# Design review: a minibinder for a putative pterin-4-alpha-carbinolamine dehydratase

The target is a putative pterin-4-alpha-carbinolamine dehydratase, possibly one domain of the full protein. Its site consists of a helix, a neighbouring strand and the loop between them.

Target sequence: MSNLHELKCEACHIDAPKVTDLELEEMLQGISQWRVIERDGIKQLEREFTFKNFKLAWAFSNKIAELAEAEFHHPTITLEWGKVTVCWWSHSAKGLHKNDFICAAKTDRCLE

Starting minibinder, 67 residues: SMILKFKNKDYEFVATLAPYDGNRKATIKLYDRKSGKLLEEKEVIGSREEARAAFFAFRKKMAELLS

Here is the predicted structure of the unmutated complex.
């Protein structure tokens, strides 16, 4: 099985299909520290990252913004003192798409 | 489009980077967290690299102010 972080995000069109429950379960195995949350009926992948200070959190948030630009898939990034919360979801799918899992896995790699 | 939020106890800063008519648009919005009111808004429209540079400059400036 390919590691999620090695995959490239696909072009995503309006009304793109959501991942199935089986696909969700399988892909979550590769990103075990992420949780599925729901906001306004829309499933999202969320992880909080904690850091010793604001400078480190800010630097991490920059890495995620650069990742989003490189993949043409864009998260919500919330920066607080010593904390970054990253939330991936797909507007075109109104929920979770494979790209969200790919980008979540790549987000984890930005810690290295 | 990309959305980055920065927040502390008093303020929330929201920066976006989006396509705009063959170019890119970077926006910054500063909100009072208690009231939810928009306090300031700035916008830069330009080439991919100009808007990207403005986007990161906006977020860097606001992150320093909100730290």
């Amino acid at each position: 099985m390919s590691n999620l972080h090695e995959l490239k995000c696909e072009a995503c069109h309006i009304d793109a299909p959501k991942v199935t429950d089986l696909e969700l379960e399988e892909m979550l195995q590769g990103i075990s520290q992420w949780r599925v949350i729901e906001r306004d009926g829309i499933k999202q992948l969320e992880r909080e990252f904690t850091f010793k200070n604001f400078k480190l959190a800010w630097a991490f948030s920059n890495k995620i913004a650069e990742l989003a630009e490189a993949e043409f898939h864009h998260p919500t990034i919330t920066l607080e003192w010593g904390k970054v919360t990253v939330c991936w979801w797909s507007h075109s799918a109104k929920g979770l798409h494979k790209n969200d899992f790919i980008c979540a896995a790549k987000t984890d790699r930005c810690l290295e | 489009s990309m959305i980055l939020k920065f927040k502390n106890k008093d303020y929330e800063f929201v920066a976006t980077l989006a396509p705009y008519d063959g170019n890119r648009k970077a926006t910054i919005k500063l909100y009072d967290r208690k009231s939810g009111k928009l306090l300031e808004e700035k916008e830069v429209i330009g080439s991919r690299e100009e808007a990207r540079a403005a986007f990161f400059a906006f977020r860097k400036k606001m992150a320093e102010l909100l730290s």

All structures and outcomes here are computed predictions, with no measurement behind them.

The target helix presents Phe54, Trp58, Ala65, Ala68 and the acidic Glu66 and Glu69, while the target strand runs from Thr76 to Glu80. The binder's first strand pairs with the backbone of target Ile77 and Leu79, and its helix lies against the target helix. Each trial edits the reference, meaning the best design so far, and is compared with it.

## Trial 1: I3Y and K7Y

Following I3Y and K7Y, the complex is predicted to be far less stable. In the reference, binder Ile3 and Lys7 form backbone hydrogen bonds with target Ile77 and Leu79, respectively, and Lys7 rests against target Thr78 and Glu80. The variant cannot be placed reliably, and neither tyrosine can be blamed individually.

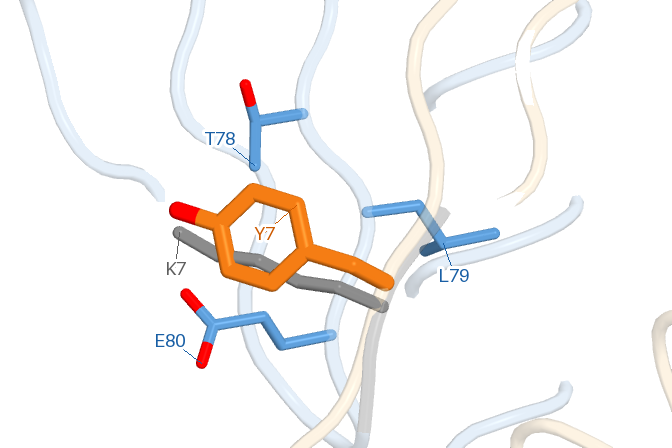
K7Y beside target Thr78, Leu79 and Glu80, with the old side chain gray, the new one orange and target residues blue. Here and below, any dashes link polar atoms that lie close in one sampled model; a bond that most other predictions lack is treated as absent in the text.

## Trial 2: K5W and S67F

The K5W and S67F edits seem to hurt predicted binding. Binder Lys5 lies across target Thr76 and Thr78, and binder Ser67 touches target Phe54. Aromatic rings could in principle bury more surface, but the resulting pose is too uncertain to show what either does.

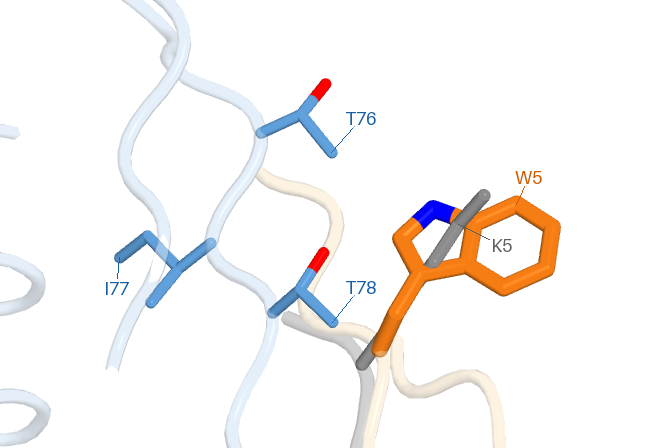
K5W beside target Thr76, Ile77 and Thr78.

## Trial 3: K7E and R24E

Together, K7E and R24E appear highly detrimental to modelled binding. Binder Lys7 sits against target Glu80, and binder Arg24 forms a salt bridge with target Glu69. Both edits put negative charge near an acidic residue, so repulsion is plausible, although there is no dependable pose to confirm it.

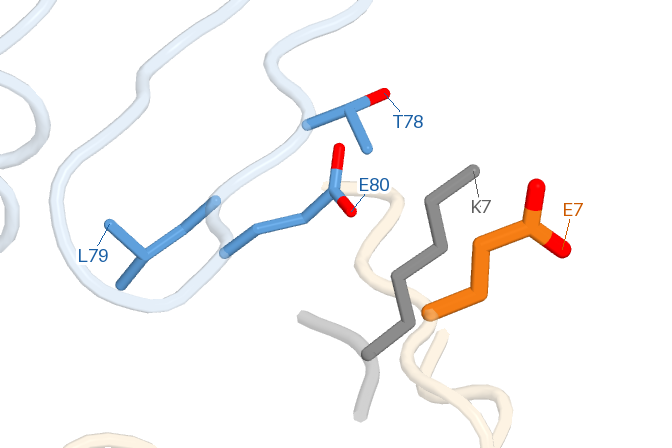
K7E, with the variant overlaid on the reference pose, beside target Thr78, Leu79 and Glu80.

## Trial 4: M2N

The binder carrying M2N falls far short of the reference in predicted binding. Binder Met2 lies against target Ala65, Ala68 and Glu69. Asparagine is shorter and polar, and probably covers the alanines poorly; the variant's placement is unresolved.

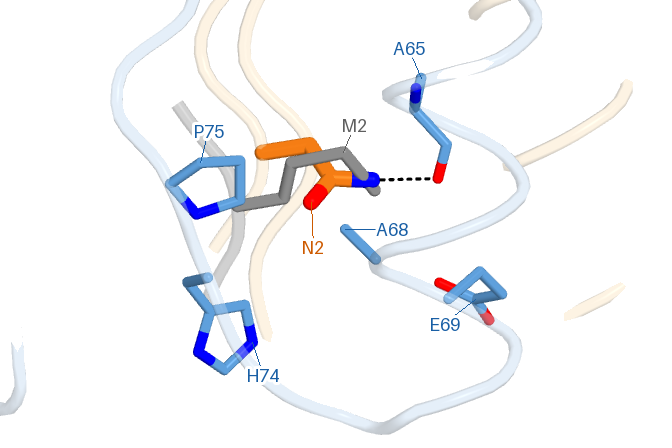
M2N among target Ala65, Ala68, Glu69, His74 and Pro75.

## Trial 5: F6T

Following F6T, the modelled complex is far more stable. Binder Phe6 touches target Leu79; threonine keeps that contact and adds a hydrogen bond to the Leu79 backbone. A small, beta-branched residue suits a strand and may let the paired strands settle together.

Elsewhere, binder Ile3 and Leu66 gain contacts with target Thr76 and Phe54, respectively. Binder Arg52 loses its salt bridge to target Glu66, and binder Lys60 leaves target Trp58. F6T is carried forward.

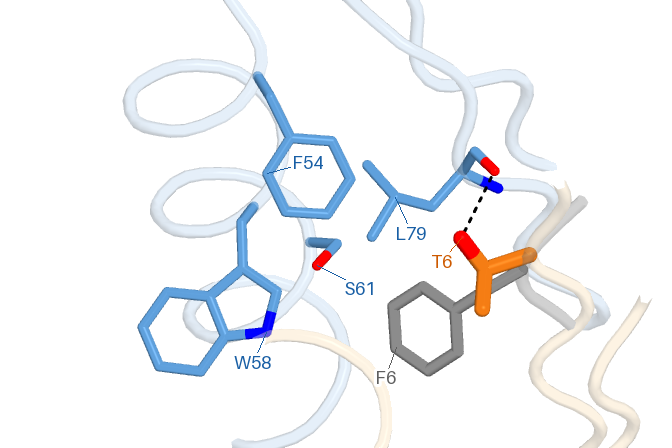
F6T among target Phe54, Trp58, Ser61 and Leu79.

## Trial 6: L4V and K29E

The L4V and K29E edits seem to help computed binding. Binder Val4 contacts target Ile77 as leucine does, while binder position 29, on the third strand, has no lasting target contact before or after. Packing is lost between binder Ile3 and target Thr76, and between binder Arg59 and target Asn62. Valine's preference for strands may contribute, but the two effects cannot be separated. Both edits enter the reference.

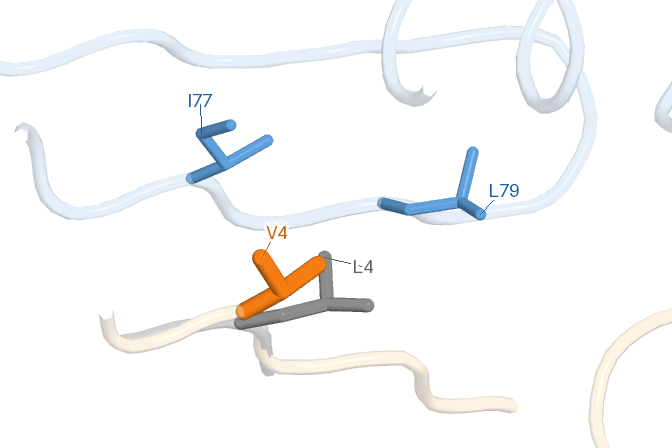
L4V beside target Ile77 and Leu79.

## Trial 7: K5R

K5R appears beneficial to predicted binding. Like lysine, binder Arg5 pairs through its backbone with target Ile77 and Leu79 and leans on target Thr78. These unchanged contacts do not explain the gain. The edit is kept.

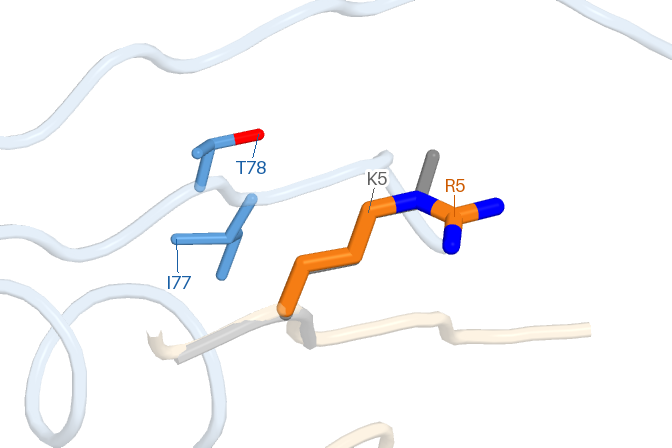
K5R beside target Ile77 and Thr78.

## Trial 8: M2F

With M2F, the binder is predicted to underperform the reference. Binder Met2 now nestles among target Ala65, Ala68, His74 and Pro75. Phenylalanine retains these neighbours and also reaches target Ile77. Although other contacts form too, binder Arg24 loses its salt bridge to target Glu69, binder Arg52 stops packing there, and binder Arg48 leaves target Phe72. The rigid ring may disturb this end of the interface.

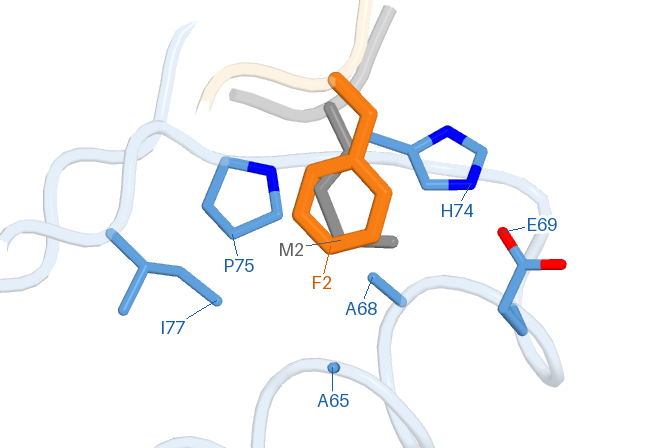
M2F among target Ala65, Ala68, Glu69, His74, Pro75 and Ile77.

## Trial 9: R24W

Following R24W, the complex is expected to be much less stable. Binder position 24 trades its salt bridge with target Glu69 for packing against target Phe72. Binder Arg48 picks up a salt bridge to Glu69 and a hydrogen bond to its backbone, but these apparently cannot replace what Arg24 provides.

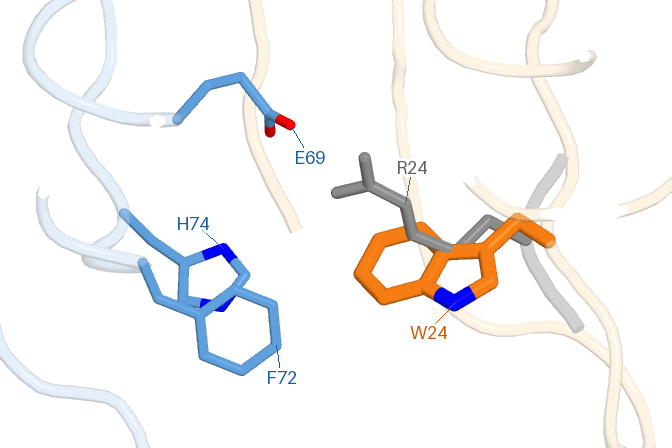
R24W near target Glu69, Phe72 and His74.

## Trial 10: K9P and S67Q

The K9P and S67Q edits seem to hurt modelled binding badly. Neither binder loop position holds a steady target contact before or after, though binder Met2 loses touch with target Ala68. Proline might strain the loop after the first strand, but the contacts leave so large a loss unexplained.

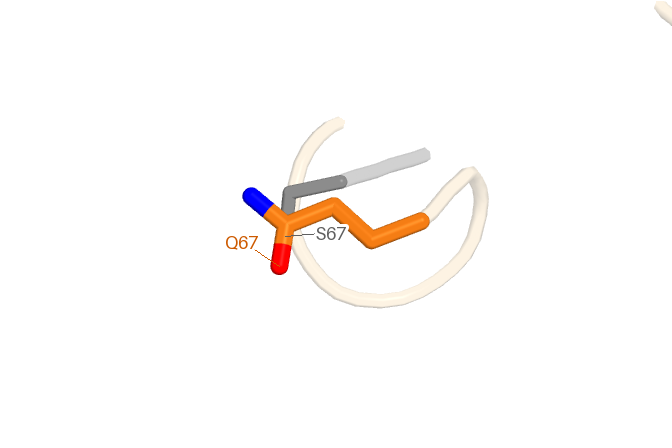
S67Q, with the reference binder overlaid on the new pose and no target residue near enough to draw.

## Trial 11: F56L

F56L appears detrimental to predicted binding. Phe56, on the binder helix, spreads over target Asn62, Ala65 and Glu66, whereas leucine makes no persistent contact. Binder Arg59 also swaps its hydrogen bond with target Ser61 for contact with target Trp58, and binder Leu66 leaves target Phe54. The ring's reach probably helps bridge the two helices.

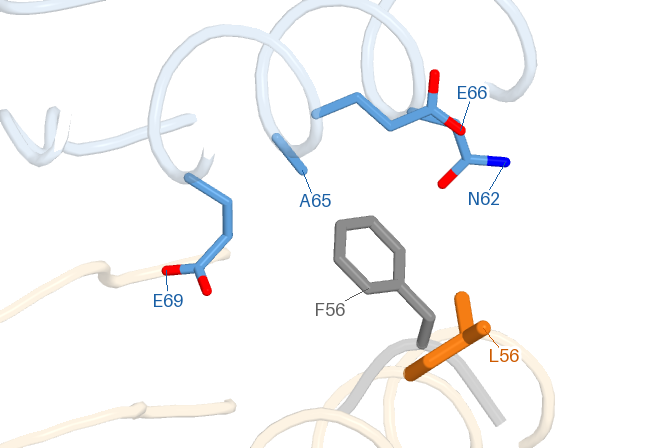
F56L opposite target Asn62, Ala65, Glu66 and Glu69.

## Trial 12: R5K and R24W

Carrying R5K and R24W, the binder trails the reference by a wide margin in computed binding. Binder Lys5 preserves the strand contacts of arginine, but Trp24 gives up the salt bridge to target Glu69 and finds no steady partner. Binder Arg48 again engages Glu69. R24W alone causes a large loss in trial 9, so it could suffice here.

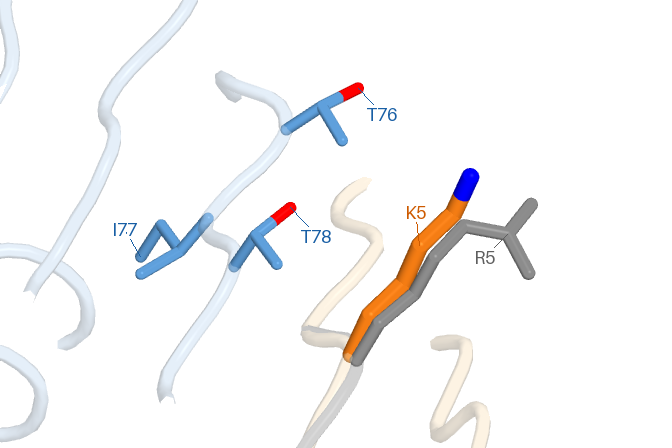
R5K beside target Thr76, Ile77 and Thr78.

## Trial 13: R24N

Following R24N, the predicted complex is far less stable. The short, neutral binder Asn24 has no regular target contact, and binder Arg48 once more takes over at target Glu69. Since a small polar residue and a large aromatic one both fare badly, the likely common cause is losing arginine's charge and reach.

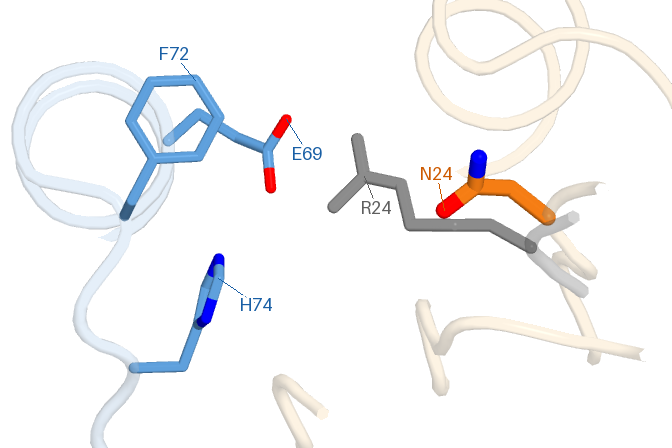
R24N near target Glu69, Phe72 and His74.

## Trial 14: V4M

The V4M edit seems to hurt predicted binding severely. Binder Val4 touches target Ile77, and methionine extends to target Leu79 as well. Some contacts appear elsewhere, but binder Phe56 loses target Asn62 and binder Leu66 loses target Phe54. The longer side chain may shift how the helices meet.

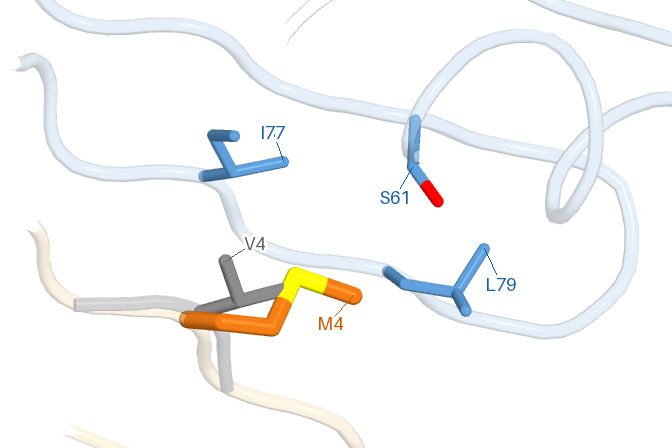
V4M among target Ser61, Ile77 and Leu79.

## Trial 15: S1Y

S1Y appears strongly detrimental to computed binding. Binder Ser1 only grazes target His74 and Pro75, while tyrosine lies against target His91. Bulk may be awkward at this terminus, but the new contact does not itself explain the loss.

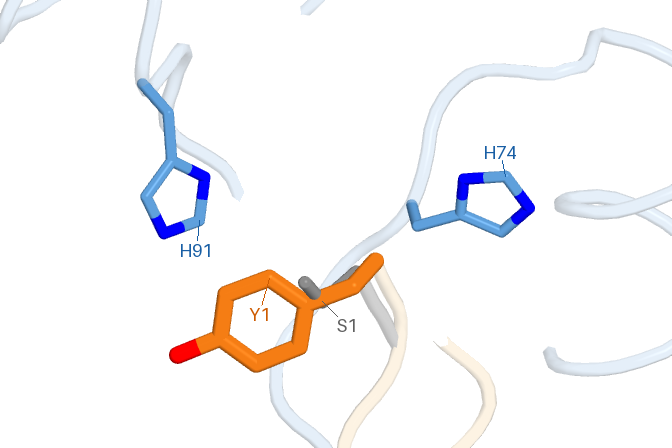
S1Y near target His74 and His91.

## Trial 16: L17M

The binder with L17M is expected to bind less well than the reference. Both side chains touch target Glu69 from the binder's second strand. Binder Met2 and Arg48 gain contacts with Glu69, and binder Ser67 replaces Leu66 against target Phe54. These shifts offer no clear cause.

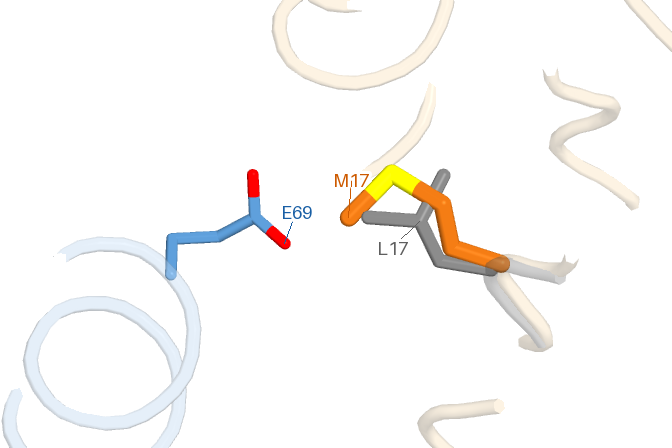
L17M beside target Glu69.

## Trial 17: R5Y

Following R5Y, the modelled complex is about equally stable. Binder Tyr5 keeps the backbone bonds to target Ile77 and Leu79 and covers target Thr76 as well as Thr78. Positive charge therefore seems dispensable here. With no clear gain, the reference retains arginine.

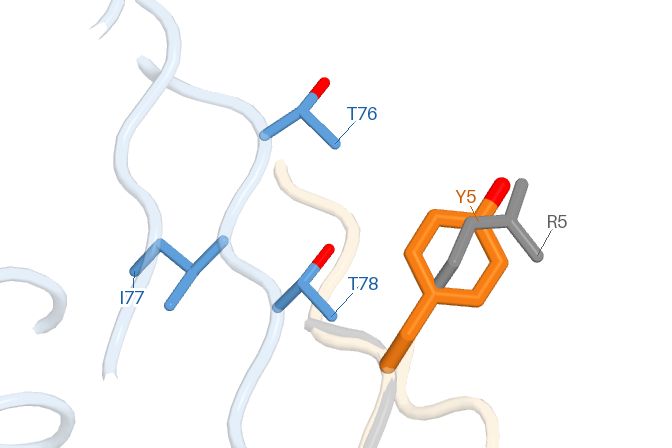
R5Y beside target Thr76, Ile77 and Thr78.

## The resulting design

The best design comes from trial 7 and carries L4V, K5R, F6T and K29E. It is predicted to bind far better than the starting design.

Final sequence: SMIVRTKNKDYEFVATLAPYDGNRKATIELYDRKSGKLLEEKEVIGSREEARAAFFAFRKKMAELLS

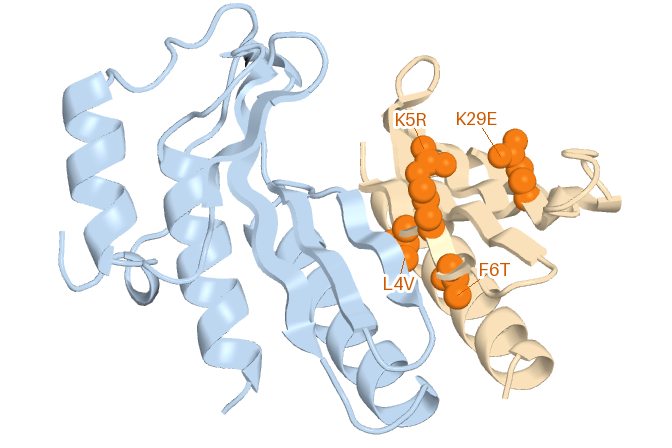
The whole final complex, with the target pale blue, the binder pale orange and side chains that differ from the start as orange spheres.

## What this target wants from a binder

The predictions favor a binder strand whose positions 3, 5 and 7 pair with the backbone of target Pro75, Ile77 and Leu79. Between them, compact beta-branched side chains do well: threonine far surpasses phenylalanine at binder position 6, as valine does methionine at position 4. Position 5 accepts arginine or tyrosine. Position 2 prefers flexible, hydrophobic methionine to asparagine or phenylalanine against target Ala65 and Ala68.

Beyond the strand, the predictions favor binder Arg24 for its salt bridge to target Glu69, and the ring of binder Phe56 against the target helix. They argue against removing that charge, shrinking that ring, or placing tyrosine at binder position 1 or methionine at 17. Extra contact is a poor guide in itself, since larger side chains at binder positions 2 and 4 touch more of the target yet weaken predicted binding.